Biochemist: The target is the transcriptional regulator MraZ from the Terrabacteria group.

Target sequence: MFRGEHHYSLDDKGRVVLPSKFRRALGDTVVVTRGLDECVAVYAPAEWAKNEKKLRALPVSRRDFARFMLSSAEDIELDKQGRVSIPQHLREYAKIDREAVVVGMGNRLEIWGLANWKRYIAEVQAKAPALASELEDLSI

Starting nanobody, numbered sequentially along the chain: EVQLVESGGGLVQPGRSLTLSCAASGFTIRRYFMGWYRQAPGKQRELVAAIHFSYKDYADSVKGRFTISRDNAKNSIYLQMNSLRPEDTALYYCAAVRGFDERDYWGQGTQVTVSS

Backbone model:
Amino acid sequence: MFRGEHHYSLDDKGRVVLPSKFRRALGDTVVVTRGLDECVAVYAPAEWAKNEKKLRALPVSRRDFARFMLSSAEDIELDKQGRVSIPQHLREYAKIDREAVVVGMGNRLEIWGLANWKRYIAEVQAKAPALASELEDLSI
Amino acid sequence: EVQLVESGGGLVQPGRSLTLSCAASGFTIRRYFMGWYRQAPGKQRELVAAIHFSYKDYADSVKGRFTISRDNAKNSIYLQMNSLRPEDTALYYCAAVRGFDERDYWGQGTQVTVSS
Repeated sequence: MFRGEHHYSLDDKGRVVLPSKFRRALGDTVVVTRGLDECVAVYAPAEWAKNEKKLRALPVSRRDFARFMLSSAEDIELDKQGRVSIPQHLREYAKIDREAVVVGMGNRLEIWGLANWKRYIAEVQAKAPALASELEDLSI
Repeated sequence: EVQLVESGGGLVQPGRSLTLSCAASGFTIRRYFMGWYRQAPGKQRELVAAIHFSYKDYADSVKGRFTISRDNAKNSIYLQMNSLRPEDTALYYCAAVRGFDERDYWGQGTQVTVSS
């Protein structure tokens, strides 16, 4: 089960290190896809196969959503240093530049551009009652 | 209280243009997979165009003629329809999808009729 938040830089070839504690569960090849949020999702192949089966079983009214997910999926072999080379179209979708945040999401990892991650966290904090109340107190 | 409201439909001559609008209330569209769908009499509902962040997709029959766009500040999506044809005549729906198992939201539709 993938958990936690890790900050990394991409290299000039669009590669980012995946946290070593996740590599045993991922294996040597991962599947990268568009995330439902503005991020890149990373799956072990067996876990992606479950999602692929769900997507293929969606009703005709959800076919465009299935195409959105399935058409982005690529098998990527990790290098010896545990880096994943993020395809350019996925880096463009997720707006990943030089700074990335790798986030554990239980059955998958997500790779976020730093700016997108900060915006997402700010949105979540504004919606949480305790955090929103705390932020309002700080403003006064 | 979740609501999608389409507007901008009407009767137009072939070759003319229309802009459809879909305004959402009760939720924020930014993180939703949004789309325009249409249904002609006696036909199944079909995708026209979809948008999610920078991703866009179009039905083959409308590529090059229709353009989907999103304005997050107005919580709305749009469909610019150029070079309209009689076969574009349909009831046009706006829809919002969040994930695999989550409920879809649908508008009531706006009629587009293309005839001489």

All structures and binding outcomes here are predicted rather than measured.

Does p.Ser54Asp, in the binder's CDR2, retain, exceed or fall short of the starting design's binding?

Structural biologist: It is predicted to fall short. Ser54 only grazes target Glu92 and Tyr93. Aspartate forms a salt bridge with target Lys95 but also sits near target Glu38, and repulsion between the two acids may outweigh that gain.

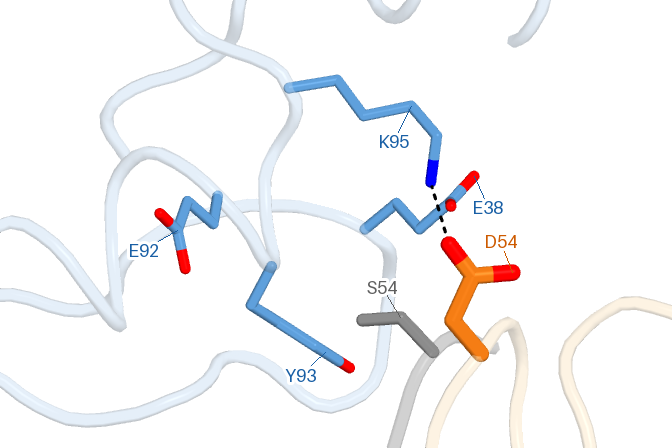
The p.Ser54Asp site, with the old side chain gray, the new one orange, and target Glu38, Glu92, Tyr93 and Lys95 blue. Here and below, any dashes link polar atoms that lie close in one sampled model; only those that persist from model to model count as bonds in the text.

Biochemist: Is p.His52Phe, also in CDR2, an improvement or a regression from the start?

Structural biologist: A predicted regression. His52 hydrogen-bonds to the backbone of target Leu36 and rests against target Phe68. Phenylalanine touches both, plus target Tyr93, but its ring cannot make that bond, which may matter. Binder Asp57 also loses its salt bridge to target Arg67.

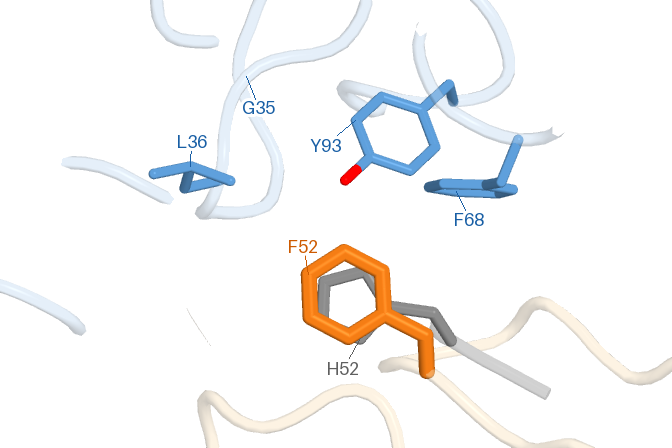
The p.His52Phe site with target Gly35, Leu36, Phe68 and Tyr93.

Biochemist: What happens to binding if we go with p.Tyr55Ala in CDR2?

Structural biologist: It is expected to weaken. Tyr55 lies against target Arg34 and Phe68. Alanine keeps Phe68 and picks up target Tyr93 but loses Arg34. Although hydrogen bonds appear elsewhere, a methyl group probably cannot replace the ring's broad surface.

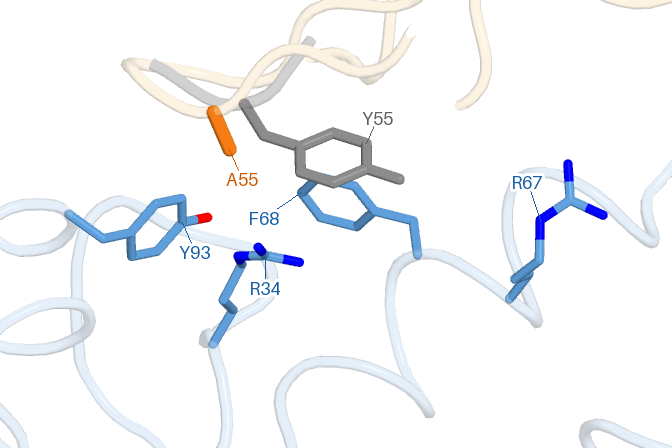
The p.Tyr55Ala site with target Arg34, Arg67, Phe68 and Tyr93.

Biochemist: Does p.His52Tyr match, beat or trail the starting design?

Structural biologist: It trails far behind in predicted binding. The variant has no reliable placement on the target, so I cannot say what becomes of histidine's contacts with target Leu36 and Phe68. The start remains the best design so far.

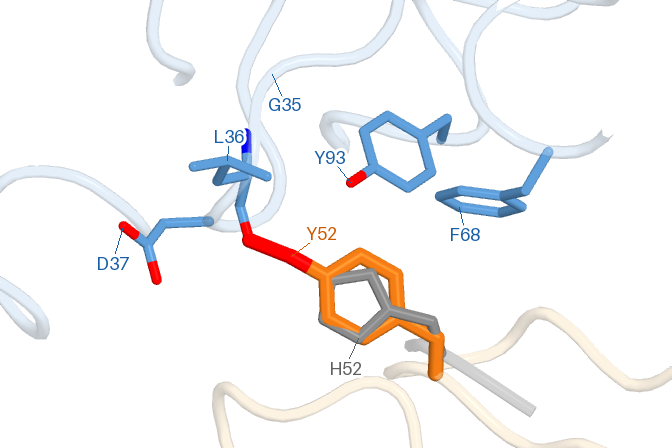
The p.His52Tyr site with target Gly35, Leu36, Asp37, Phe68 and Tyr93.

Biochemist: For binding, is p.Glu102Pro in CDR3 a step forward or back?

Structural biologist: A predicted step forward, so Pro102 is kept. Glu102 hardly reaches target Arg62, whereas the backbones of binder Pro102 and Asp101 both hydrogen-bond to it. Proline restricts backbone rotation and may hold the loop in a suitable shape. The gain comes despite losses, including binder Arg98's salt bridge to target Asp37 and binder Phe100's backbone bond to Arg62.

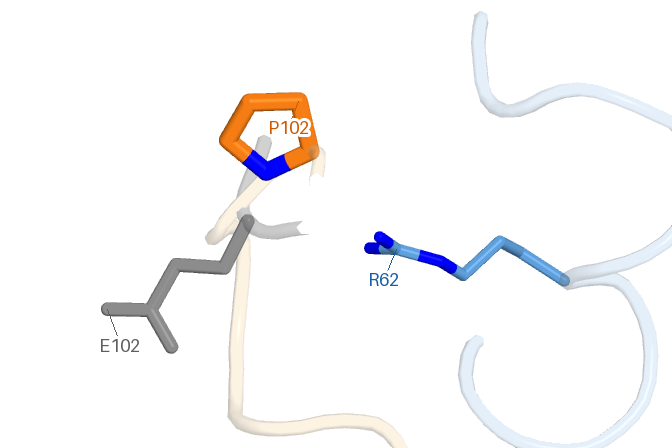
The p.Glu102Pro site with target Arg62, the old binder laid onto the new pose.

Biochemist: With Pro102 in place, what does p.Asp57Trp in CDR2 do?

Structural biologist: Modelled binding gets weaker. Asp57 sits near the like charge of target Asp64 but forms a salt bridge with target Arg67. Tryptophan merely leans against Arg67, suggesting that the charge pair is worth more than added bulk and relief from repulsion.

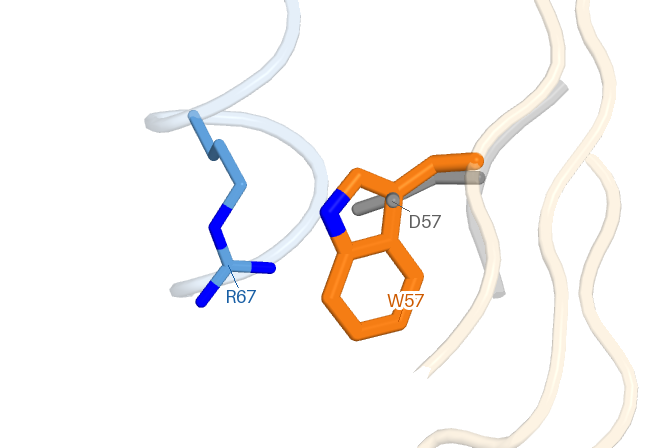
The p.Asp57Trp site with target Arg67.

Biochemist: Does p.Ser54Ile retain, exceed or fall short of the binding of the best design so far?

Structural biologist: It falls far short in the prediction. Isoleucine presses against target Tyr93, which serine only brushes, while binder Phe100 loses contact with target Lys54. These changes do not readily explain so large a drop. Together with the aspartate result, it suggests a preference for a small, uncharged residue here.

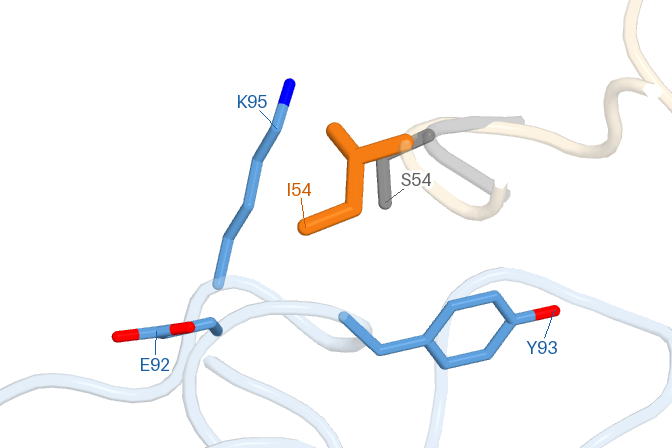
The p.Ser54Ile site with target Glu92, Tyr93 and Lys95.

Biochemist: Is p.Tyr55Val an improvement or a regression?

Structural biologist: A regression in computed binding. Valine keeps tyrosine's partners, target Arg34 and Phe68, and adds target Tyr93, but the salt bridge from binder Asp57 to target Arg67 disappears. A short, branched side chain may reach the same patch without supporting the surrounding interface as the ring does.

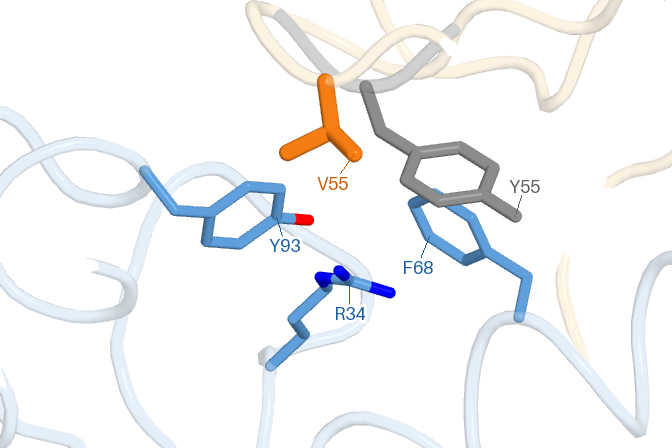
The p.Tyr55Val site with target Arg34, Phe68 and Tyr93.

Biochemist: What happens if we go with p.Asp101Trp in CDR3?

Structural biologist: Predicted binding weakens. Both residues hydrogen-bond to target Arg62 through the binder backbone, so the contacts do not explain the difference. Possibly a large hydrophobic ring with no partner suits this spot less than a readily hydrated aspartate.

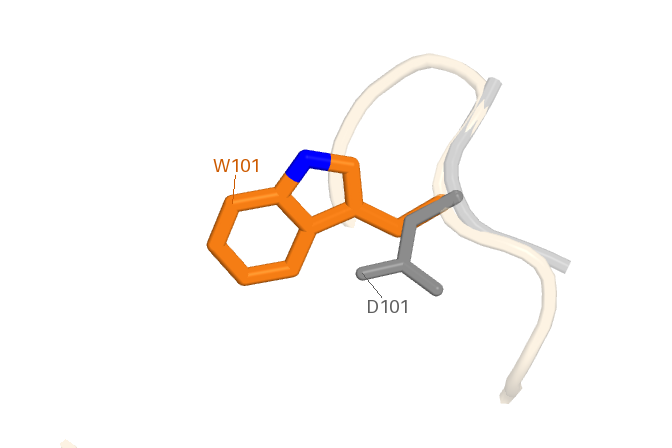
The p.Asp101Trp site, with no target residue near enough to be drawn.

Biochemist: Does p.Tyr55Ser equal, surpass or trail the best design so far?

Structural biologist: It is predicted to trail by a wide margin, with no dependable bound arrangement to inspect. Serine offers a hydroxyl but lacks the ring of Tyr55, which meets target Arg34 and Phe68. Alanine, valine and serine all lose ground, pointing to a need for that aromatic surface.

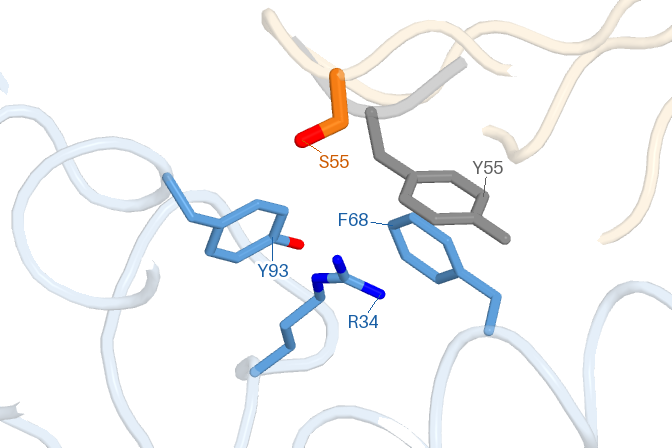
The p.Tyr55Ser site with target Arg34, Phe68 and Tyr93.

Biochemist: Is p.Gly99Phe in CDR3 a gain or a loss for binding?

Structural biologist: A predicted loss. Glycine's backbone hydrogen bond to target Arg62 gives way to hydrophobic contacts with target Leu36, Leu55 and Phe65. Other hydrogen bonds form, but neighboring binder Phe100 loses target Leu55 and Leu58. The new ring may displace one that is already well seated.

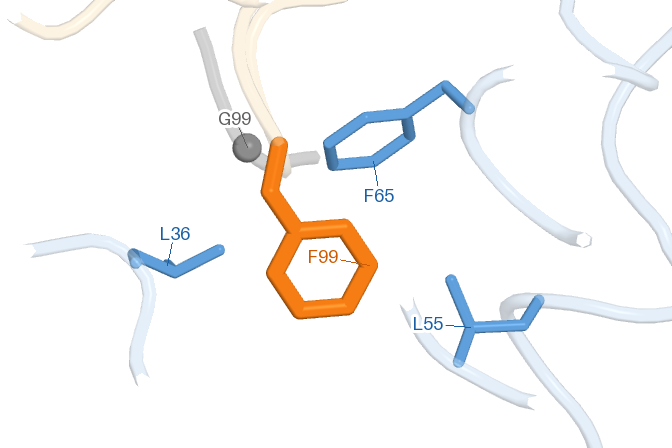
The p.Gly99Phe site with target Leu36, Leu55 and Phe65.

Biochemist: How does binding respond to p.Asp104Glu in CDR3?

Structural biologist: It is predicted to improve, and Glu104 joins Pro102 in the best design so far. Glutamate preserves aspartate's salt bridge with target Arg62, packs against that residue and adds a hydrogen bond to target Ser61. Its extra methylene probably gives the same charge better reach along this target loop.

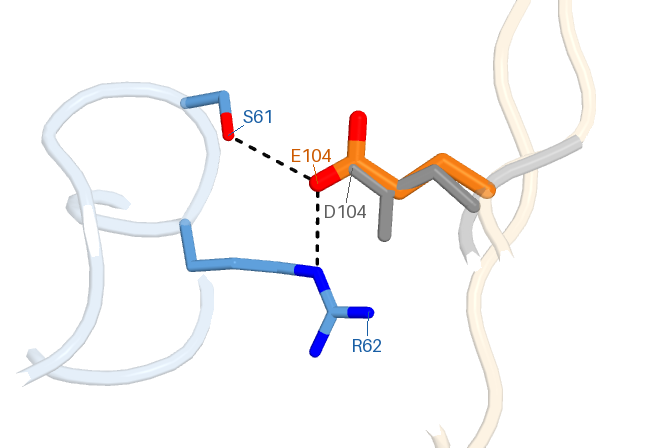
The p.Asp104Glu site with target Ser61 and Arg62.

Biochemist: Does p.Phe53His in CDR2 retain, exceed or fall short of that design's binding?

Structural biologist: It falls far short, as modelled. Histidine keeps phenylalanine's contacts with target Asp37, Glu38 and Tyr93, and even adds a hydrogen bond to the backbone of target Leu36. The contacts leave the drop unexplained, though stripping water from a more polar ring could be costly.

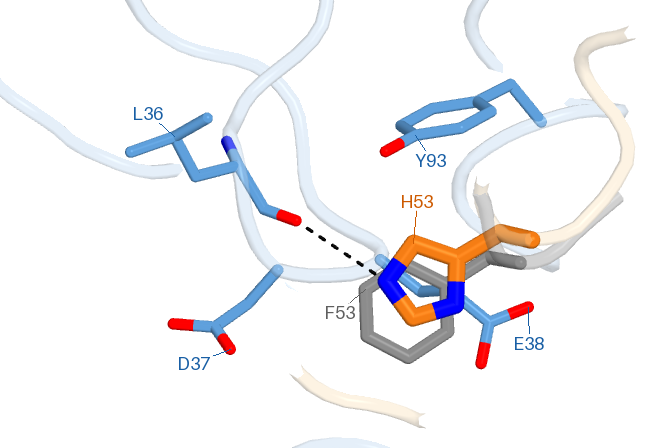
The p.Phe53His site with target Leu36, Asp37, Glu38 and Tyr93.

Biochemist: Is p.Phe33Val in CDR1 an improvement or a regression?

Structural biologist: A large predicted regression. Phe33 sits against Asp64, Phe65 and Phe68 on a target helix. The valine variant cannot be placed with confidence, so I can only infer that its shorter side chain covers this surface poorly.

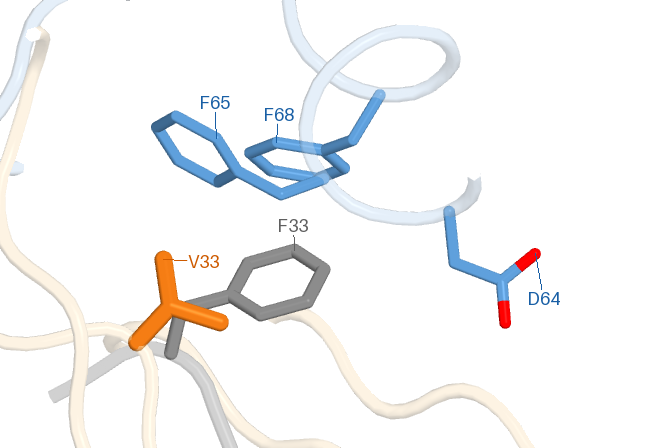
The p.Phe33Val site with target Asp64, Phe65 and Phe68.

Biochemist: What happens with p.His52Tyr now that the binder carries Pro102 and Glu104?

Structural biologist: Expected binding again gets much weaker. Here tyrosine keeps histidine's bond to the backbone of target Leu36 and its contact with target Phe68. However, binder Phe53 loses target Tyr93, and binder Arg30 and Asp57 lose salt bridges to target Glu38 and Arg67, respectively. Like phenylalanine, the larger ring seems to disturb the surrounding contacts, so the hydrogen bond alone is apparently insufficient.

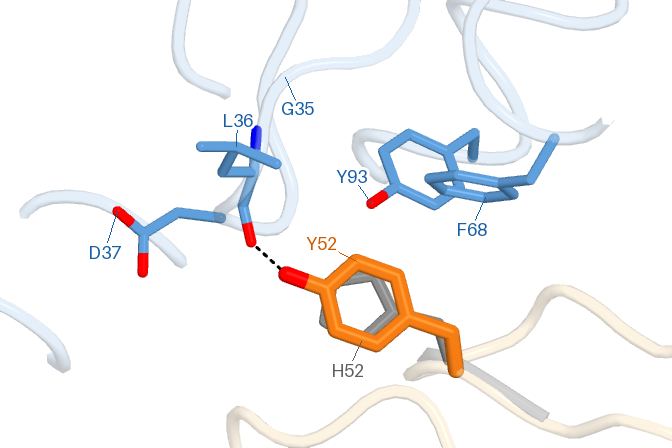
The p.His52Tyr site with target Gly35, Leu36, Asp37, Phe68 and Tyr93.

Biochemist: Does p.Phe53Ala match, beat or trail the best design so far?

Structural biologist: It trails badly in predicted binding. Alanine still touches target Glu38 and Tyr93 but loses target Asp37, and new contacts elsewhere do not compensate. Alongside the histidine trial at this position, that suggests both size and hydrophobicity matter.

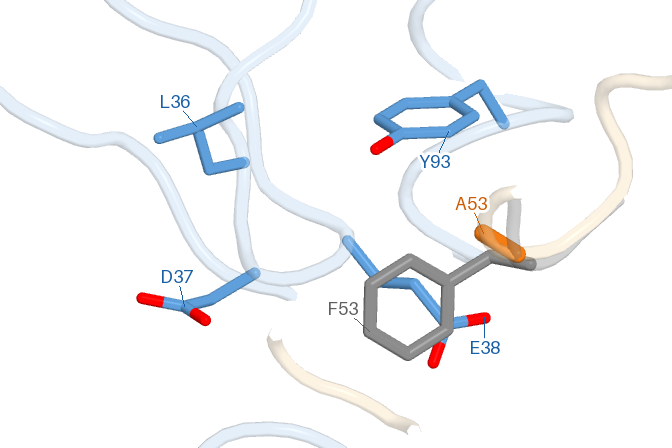
The p.Phe53Ala site with target Leu36, Asp37, Glu38 and Tyr93.

Biochemist: In terms of binding, is p.Phe33His an improvement or a regression?

Structural biologist: A predicted improvement, and His33 is carried forward. Histidine preserves the packing against target Asp64, Phe65 and Phe68 while adding a hydrogen bond to Asp64, which binder Ala50 now touches too. Unlike valine, it keeps a flat ring, and its nitrogen probably makes it a better neighbor for the acid than phenylalanine.

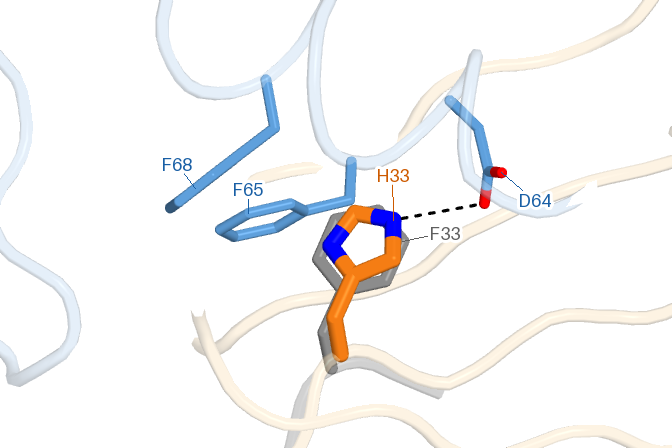
The p.Phe33His site with target Asp64, Phe65 and Phe68.

Biochemist: What happens to binding with p.Val97Asp in CDR3?

Structural biologist: It is predicted to get much weaker, so valine stays. Val97 rests against target Arg62. Aspartate might seem a natural partner for arginine, but no trustworthy complex emerges to show such a pairing. The position may need a nonpolar side chain.

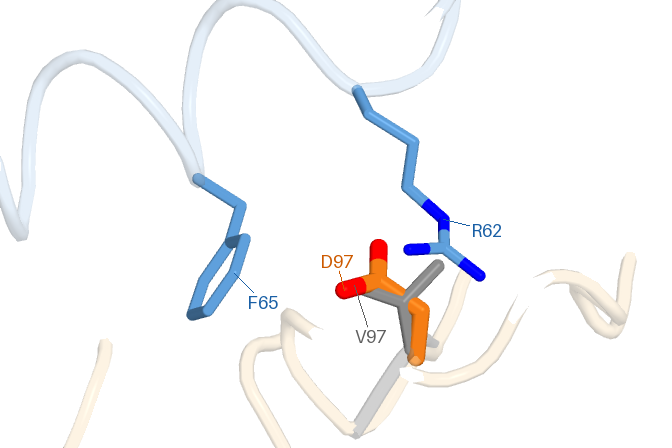
The p.Val97Asp site with target Arg62 and Phe65, the variant laid onto the earlier design's pose.

Biochemist: Which design ranks highest overall?

Structural biologist: The one with the substitutions p.Phe33His + p.Glu102Pro + p.Asp104Glu. Its predicted binding is far better than the start's, and its interface is modelled with confidence.

Its sequence: EVQLVESGGGLVQPGRSLTLSCAASGFTIRRYHMGWYRQAPGKQRELVAAIHFSYKDYADSVKGRFTISRDNAKNSIYLQMNSLRPEDTALYYCAAVRGFDPREYWGQGTQVTVSS

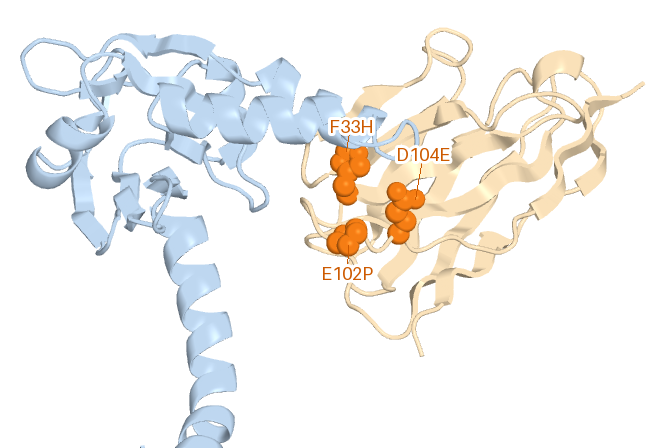
The whole final complex, with the target pale blue, the binder pale orange and side chains that differ from the start as orange spheres.

Biochemist: What does this target want from a binder?

Structural biologist: The predictions favor a CDR3 built around target Arg62, with backbone hydrogen bonds from binder Gly99, Asp101 and Pro102, nonpolar packing from Val97, and an acid at 104 long enough to reach target Ser61 too. Binder Phe100 covers target Lys54, Leu55 and Leu58.

At target Asp64, they favor a hydrogen-bonding ring at binder position 33, accompanied by framework Tyr37 and Leu47. In CDR2, they favor compact, polar His52, large aromatics at 53 and 55, small Ser54, and Asp57 opposite target Arg67. Binder Arg30 and Arg31 also form salt bridges with target acids, though no trial tests them.

The predictions argue against shrinking the binder's rings at 33, 53 or 55, adding bulk at 52, 54, 57, 99 or 101, and putting an acid at 54 or 97. Extra contacts alone do not reliably improve predicted binding, so each side chain should suit its site in size and polarity.